Mutating a nanobody against an archaeal acetate–CoA ligase family protein

The target is an acetate–CoA ligase family protein from a Micrarchaeota archaeon, possibly a single domain of it.

Target sequence: MLLGYEETKKLLHRHGIALAEGFYCKTVEEVLKKSKTLQGPWVLKVVGGGVLHKTEKKLIALDLYDFEHLYHAAQRLEKNVITCGLQGGECGFLLQKELKGVELIIGGKEDAVFGKTILFGSGGVMVELFKDFSTRVCPINAGDAREMIGETKSSVFFSKEGFRSRKASKEKIVELLLKTSRLLKKETQVKELDFNPVIADGRNAWVVDAKITVD

Starting nanobody: DVQLVESGGGLVQAGGSLRVSCAASGRSFRLNAMGWFRQAPGKEREFVAAIILWFGSTYYADSVKGRFTISRDSAKNTVYLQMNSLKPEDTAVYYCAAIRGGTQIRDFSEEEFAYWGQGTQVTVSS

Predicted structure:
């Protein structure tokens, strides 16, 4: 069973995991109202039980720099819910502040042989095209987390100088990996966890999209 | 450290099928991938198939696509290679191999695999 947005938010908060600031909204009117309290630029996406991986691109809007962009995006997504055959389902909008930084992933799952396991990888197409990831059995310590980071090509972003004007805090990613490992060990009901993307800059790391599957 | 043990090799007629298996023991939880290479007499060892343990993604050499299937038994840390529609040119020693965690996977070249089994002979008679 996939956790809903509010349940996910509570679980991550219990483990001190920073989730990107956002609001779940049932209507376009709520999106516009909440946007007044959330600094843009924004990301708007449709979330809910009927949203499939193959339809996700039709159900997300990025780079929303002002209220006009947001309004038109919300209307477009509302129409696309109908076009994708999702009307009558339990769907809503997730309005989030668009964050900039290095894109990473953190995964977790129960392995029949090893128990709880954790993955770190480069975000976006890097993990899929170049198989750029590392794995460990939970629990991990700080040394394990540092090794996991160093084993990927994303390690270039964690140097003192960064890479091509992009830099990520190793300390924040180590901290996030440790918290995620602890979550996986303590929450026995969690079968699969996917933080994709995790956005990191020189000072912070945020989980932007989290999919958590429980018994 | 990690030990890989192959089994299931043998003699089979052309057009037949055979399944080989590879059991991993030791610190196998630190593996990114497992796969198979083969070496025919007088030839260099060549990649056959691999599976990414986290994602379950499978990869095949062009010469075996559609005929061979690699799979993993999640309950037994064991990888299988189901070989169908076998041809005499499939005759080789088949080696199980594994990629250690921390190794980047690019093209499944031999250099990426840190652990190797002893091999199992597959002979396809015409």
């Amino acid at each position: 069973m996939l956790l809903g947005y509010e349940e996910t938010k509570k679980l991550l908060h219990r483990h001190g995991i920073a989730l990107a600031e956002g609001f779940y909204c049932k209507t376009v009117e709520e999106v516009l109202k909440k946007s007044k309290t959330l600094q843009g630029p924004w990301v708007l996406k449709v979330v809910g039980g009927g949203v499939l991986h193959k339809t996700e691109k039709k159900l997300i809007a990025l780079d929303l720099y002002d209220f006009e962009h947001l309004y038109h995006a919300a209307q477009r997504l509302e129409k696309n819910v109908i076009t994708c055959g999702l009307q009558g389902g339990e769907c809503g909008f997730l309005l989030q502040k668009e964050l900039k930084g290095v894109e990473l992933i953190i995964g977790g799952k129960e392995d029949a042989v090893f128990g709880k396991t954790i993955l770190f990888g480069s975000g976006g197409v890097m993990v899929e095209l170049f198989k750029d990831f590392s794995t460990r059995v939970c629990p991990i310590n700080a040394g394990d987390a540092r090794e996991m980071i160093g084993e990927t090509k994303s390690s270039v972003f964690f140097s003192k100088e960064g890479f091509r004007s992009r830099k990520a805090s190793k300390e924040k990613i180590v901290e996030l990996l440790l918290k995620t490992s602890r979550l996986l060990k303590k929450e026995t009901q969690v079968k699969e966890l996917d933080f994709n993307p995790v956005i990191a800059d020189g000072r912070n790391a945020w989980v932007v999209d989290a999919k958590i599957t429980v018994d | 450290d990690v030990q890989l043990v192959e089994s299931g090799g043998g003699l089979v007629q052309a057009g037949g099928s055979l399944r080989v298996s590879c059991a991993a023991s030791g610190r196998s939880f630190r593996l990114n991938a497992m796969g198979w290479f083969r070496q025919a007499p007088g030839k260099e060892r060549e990649f056959v198939a691999a599976i990414i343990l986290w994602f379950g993604s499978t990869y095949y050499a062009d010469s075996v696509k559609g005929r061979f299937t690699i799979s993993r038994d999640s309950a037994k840390n064991t990888v299988y290679l189901q070989m169908n529609s076998l041809k005499p040119e499939d005759t080789a020693v088949y080696y199980c191999a594994a990629i250690r965690g921390g190794t980047q996977i690019r093209d499944f070249s031999e250099e990426e695999f840190a652990y190797w089994g002893q091999g199992t002979q597959v002979t396809v008679s015409s």

The site spans several target strands, including residues Gly107 to Lys109, Thr117 to Leu119 and Phe133 to Val137, along with nearby helices and the loop carrying Lys131. Numbering is sequential along each chain and follows no antibody scheme.

None of these nanobodies has been made or tested, so structures and outcomes are all predictions. Each variant is built from and compared with the incumbent, the best design so far.

Q: What happens on mutating the binder's phenylalanine 55 to leucine and phenylalanine 108 to leucine?

A: The variant ranks far worse. In the incumbent, Phe55 in CDR2 lies against target Leu119 and Phe133, while Phe108 in CDR3 meets target Lys131. Leucine is hydrophobic but lacks a flat ring, which may matter at either site. The variant cannot be placed reliably on the target, so its contacts are unknown.

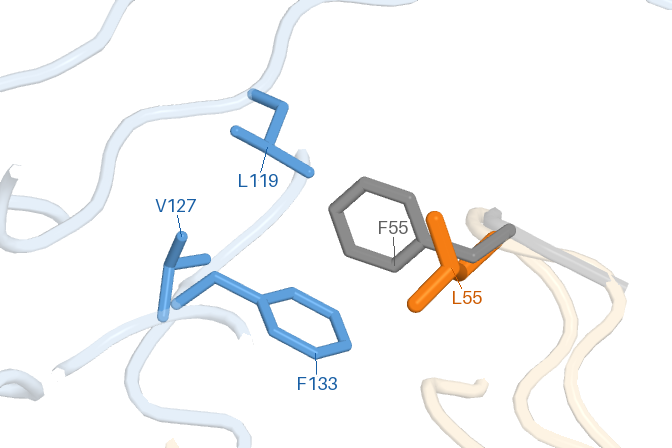
Phenylalanine 55 to leucine is overlaid on the earlier pose, with the old side chain gray, the new one orange and target Leu119, Val127 and Phe133 blue. Only one of the repeated predictions is pictured each time, with dashes for its possible hydrogen bonds; some don't hold up in repeat predictions, and the text doesn't count them.

Q: How does glycine 101 to alanine fare?

A: It scores below the incumbent. Gly101 in CDR3 only grazes target Glu151, and the alanine variant has no dependable modelled position. So faint a contact explains little, though the loop may need glycine's flexibility or small size.

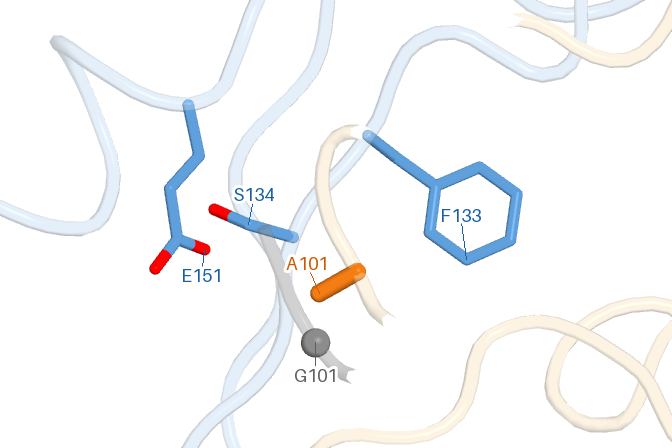
Glycine 101 to alanine is shown near target Phe133, Ser134 and Glu151.

Q: What about phenylalanine 55 to leucine with glycine 102 to serine?

A: This pair is predicted to bind far more weakly. It replaces the ring beside target Leu119 and Phe133 and a CDR3 glycine that brushes target Glu151, and no clear binding arrangement emerges. Both variants carrying Leu55 do badly, which casts suspicion on it, although neither tests it alone.

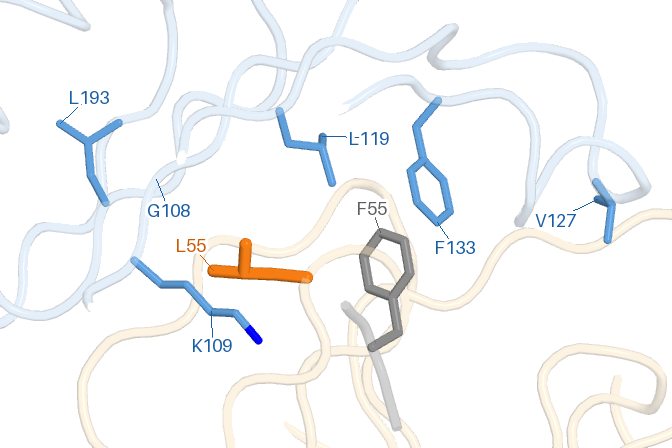
Phenylalanine 55 to leucine is shown with target residues including Leu119, Val127 and Phe133.

Q: What does tryptophan 54 to alanine do?

A: The modelled interface deteriorates sharply. Trp54 in CDR2 spreads across target Gly107 to Lys109, Thr117 to Leu119 and Thr135, and makes a backbone hydrogen bond to Lys109. The target's glycines probably leave room for a large ring that alanine cannot replace, and the variant's placement is uncertain.

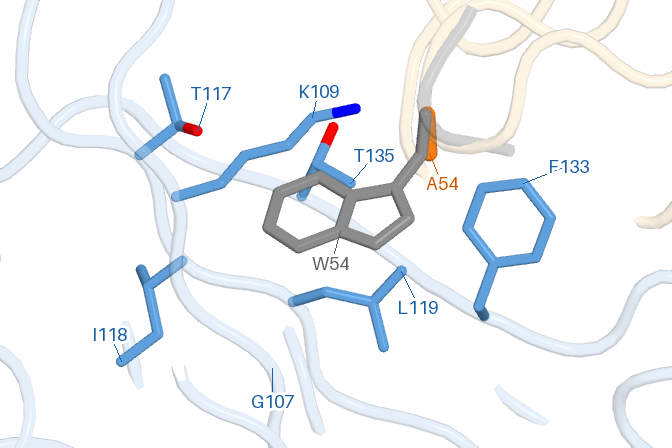
Tryptophan 54 to alanine is overlaid on the earlier pose beside target Gly107, Lys109, Leu119 and Thr135.

Q: And isoleucine 52 to leucine?

A: It ranks worse, so the starting design remains the incumbent. Ile52 in CDR2 rests against target Lys131 and Phe133, whereas leucine yields no trustworthy complex. The two side chains are the same size, suggesting that the position of the branch matters.

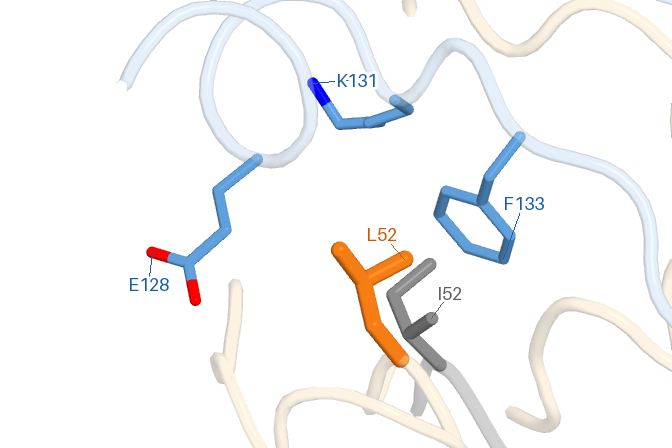
Isoleucine 52 to leucine is shown near target Glu128, Lys131 and Phe133.

Q: What follows from arginine 30 to lysine with phenylalanine 55 to tryptophan?

A: The variant ranks better and becomes the incumbent. Trp55 keeps the contacts with target Leu119 and Phe133 and also reaches target Ile105, plausibly covering more of this hydrophobic patch. In CDR1, Arg30 has no steady partner, while Lys30 touches target Arg136 despite their like charges.

Elsewhere, binder Gly102 gains a backbone-to-backbone hydrogen bond with target Phe133, and binder Tyr59 loses its packing against target Lys131. The larger ring is an appealing explanation, but the effects of the two mutations cannot be separated.

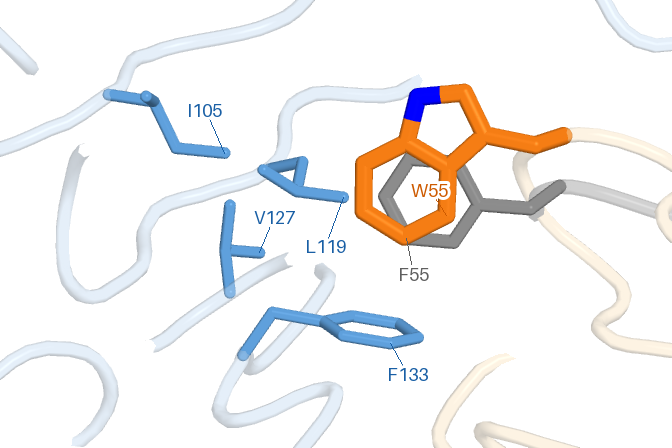
Phenylalanine 55 to tryptophan is shown with target Ile105, Leu119, Val127 and Phe133.

Q: How does tryptophan 55 to phenylalanine fare alongside arginine 106 to lysine?

A: The pair scores below the incumbent. Phe55 retains target Leu119 and Phe133 and picks up Val127 and Glu128, but loses target Ile105. In CDR3, Arg106 leans on target Phe130, whereas Lys106 only skims Lys131. Binder Tyr59 regains target Lys131, and binder Phe29 loses target Arg136. The result fits a preference for tryptophan at 55, though losing Arg106 may also contribute.

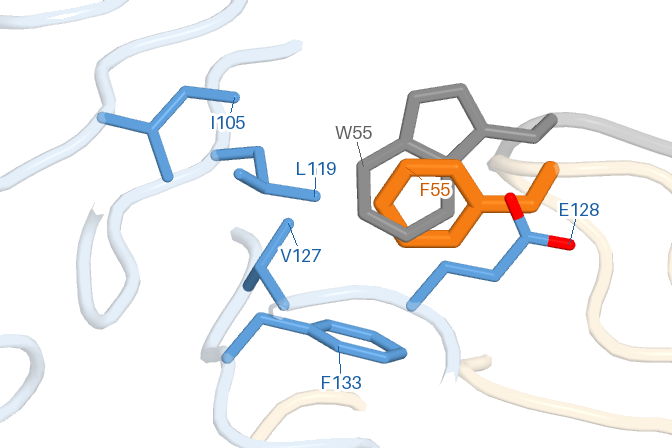
Tryptophan 55 to phenylalanine is shown with target Ile105, Leu119, Val127, Glu128 and Phe133.

Q: What about isoleucine 52 to glutamate with isoleucine 105 to tyrosine?

A: Predicted binding is far weaker. In the incumbent, Ile52 touches target Phe133, while the binder's Ile105 in CDR3 lies against target Lys131 and shares a backbone hydrogen bond with Phe130. The variant has no reliable placement. A charge beside a hydrophobic ring could be costly, as could the bulk of tyrosine.

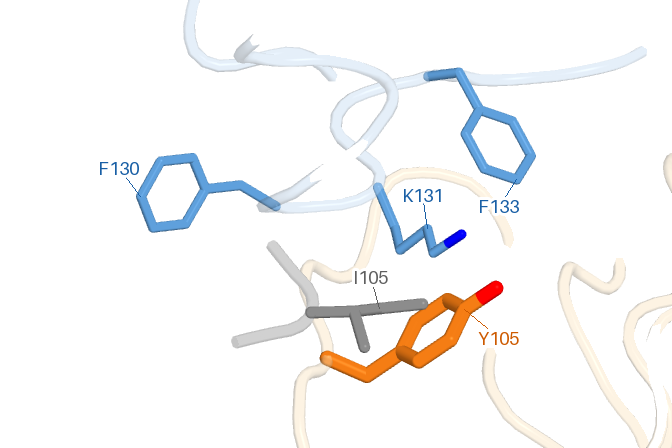
The binder's isoleucine 105 to tyrosine is shown near target Phe130, Lys131 and Phe133.

Q: What does tyrosine 59 to leucine do?

A: It ranks far worse. Tyr59 in CDR2 now makes only glancing contact with target Lys131, yet with leucine the complex cannot be modelled with confidence. The contacts do not explain so large an effect.

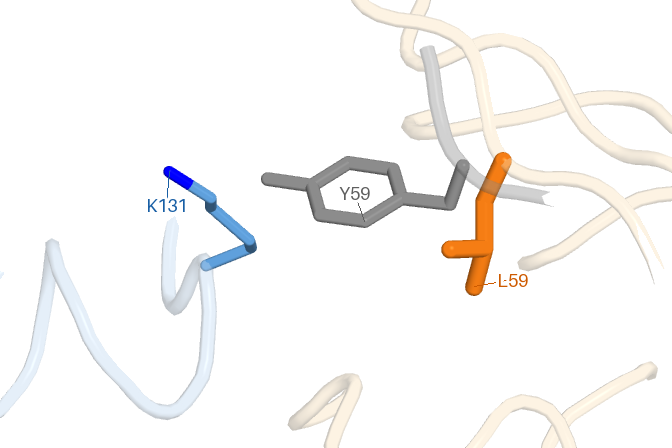
Tyrosine 59 to leucine is shown beside target Lys131.

Q: How does isoleucine 52 to leucine fare with Lys30 and Trp55 present?

A: It scores far below the incumbent. Ile52 sits against target Phe133, and leucine again leaves the binding arrangement unresolved. A loss in both backgrounds strengthens the inference that isoleucine's shape suits this spot.

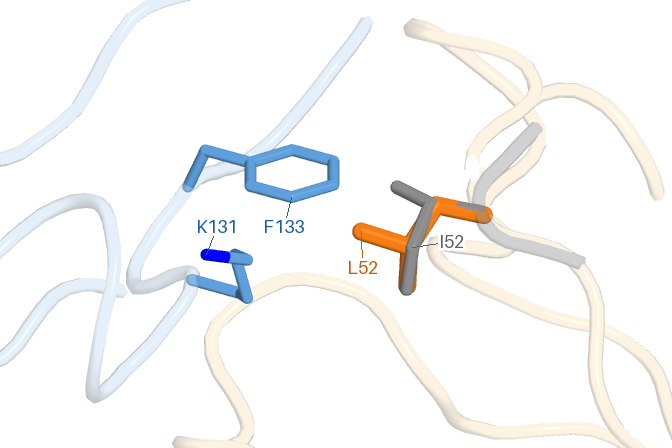
Isoleucine 52 to leucine is shown with target Lys131 and Phe133.

Q: And tryptophan 54 to phenylalanine?

A: The modelled interface deteriorates greatly. Trp54 covers the target strands around Gly107 and Gly108, here touching Phe133 as well, while the phenylalanine variant finds no convincing fit. Taken with the alanine result, this suggests that a ring alone is not enough and that tryptophan's size and shape matter.

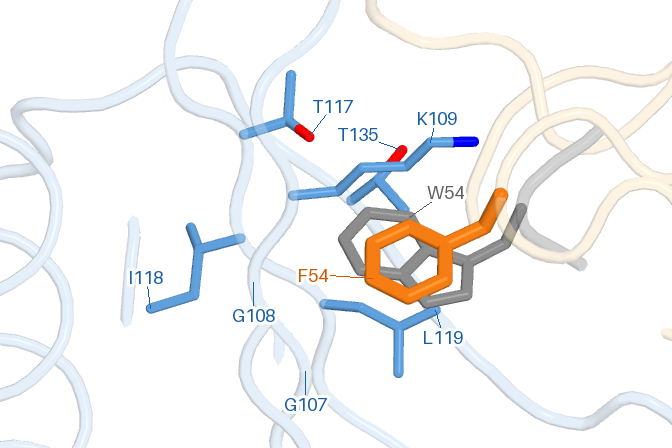
Tryptophan 54 to phenylalanine is shown with target Gly107 to Lys109, Thr117 to Leu119 and Thr135.

Q: What happens with glutamine 104 to leucine?

A: The variant is predicted to bind more tightly, and the mutation is carried forward. Gln104 in CDR3 contacts target Phe130, Asp132 and Lys153. Leu104 keeps them all and adds target Met126. A nonpolar side chain probably suits the greasy helical surface formed by Met126 and Phe130 better than an amide does.

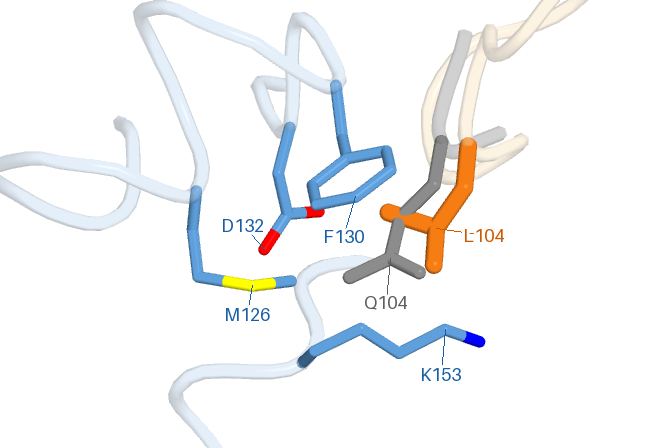
Glutamine 104 to leucine is shown with target Met126, Phe130, Asp132 and Lys153.

Q: What follows from threonine 103 to lysine with isoleucine 105 to phenylalanine?

A: This CDR3 pair ranks far worse. Thr103 lightly touches target Phe130 and Lys131, the same residues that binder Ile105 engages through its backbone bond and packing. The new contacts cannot be established. Both variants with an aromatic residue at 105 do badly, hinting at limited room, but each carries a second mutation that could be responsible.

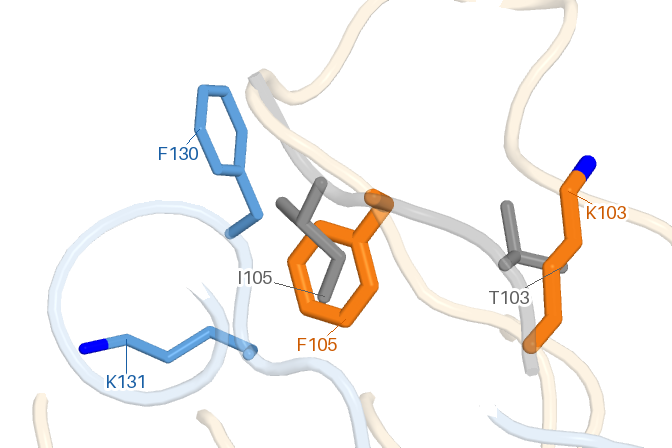
Threonine 103 to lysine and isoleucine 105 to phenylalanine are overlaid on the earlier pose near target Phe130 and Lys131.

Q: What does phenylalanine 29 to tyrosine do?

A: It scores above the incumbent and takes its place. Like Phe29, Tyr29 in CDR1 nestles against target Phe114, Arg136 and Val137 and makes a backbone hydrogen bond to Thr135. The added hydroxyl may suit the polar surroundings of Arg136, but the unchanged contacts do not account for the gain.

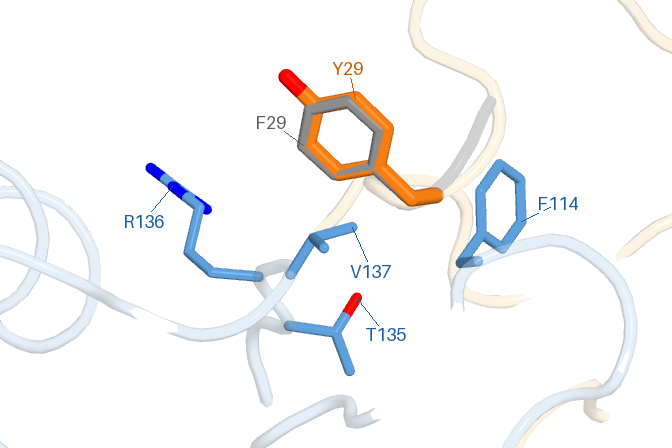
Phenylalanine 29 to tyrosine is shown with target Phe114, Thr135, Arg136 and Val137.

The best design overall ranks far better than the start. It combines phenylalanine 29 to tyrosine, arginine 30 to lysine, phenylalanine 55 to tryptophan and glutamine 104 to leucine.

Final nanobody: DVQLVESGGGLVQAGGSLRVSCAASGRSYKLNAMGWFRQAPGKEREFVAAIILWWGSTYYADSVKGRFTISRDSAKNTVYLQMNSLKPEDTAVYYCAAIRGGTLIRDFSEEEFAYWGQGTQVTVSS

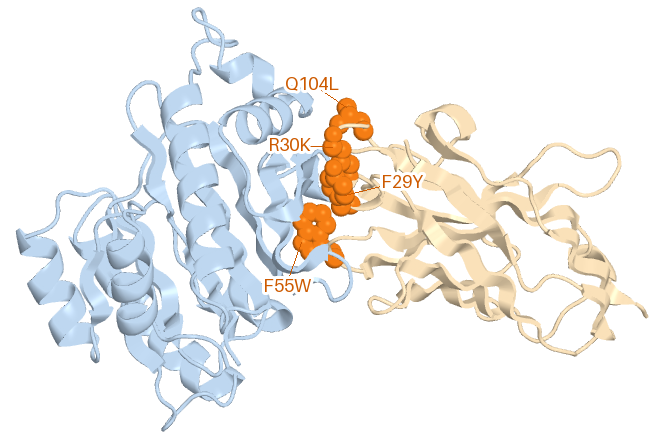
The whole final complex is shown with the target pale blue, the binder pale orange and the side chains that differ from the start as orange spheres.

Against this target, the predictions favor a closely fitted hydrophobic CDR2: tryptophan at 54 over the target's strand glycines, isoleucine at 52 against target Phe133, and probably tryptophan at 55 beside target Ile105 and Leu119. They also favor leucine at binder position 104, reaching target Met126, and tyrosine at 29 beside target Phe114. Binder Lys30 is retained, but its own value is unknown.

In the favored model, binder Gly102 and Ile105 pair their backbones with target Phe133 and Phe130, binder Asn32 hydrogen-bonds to the backbone of target Phe133, and binder Arg106 rests on target Phe130. In the framework, Arg72 forms a salt bridge with target Asp111 and Asn77 touches target Val113 and Phe114, though no variant probes either.

The predictions argue against shrinking binder Trp54, putting leucine at 52, and assuming that lightly contacting residues such as Tyr59 and Gly101 are free to change. Leucine at 55 and aromatic side chains at binder position 105 also look unfavorable, with less certainty because they appear only in paired mutations.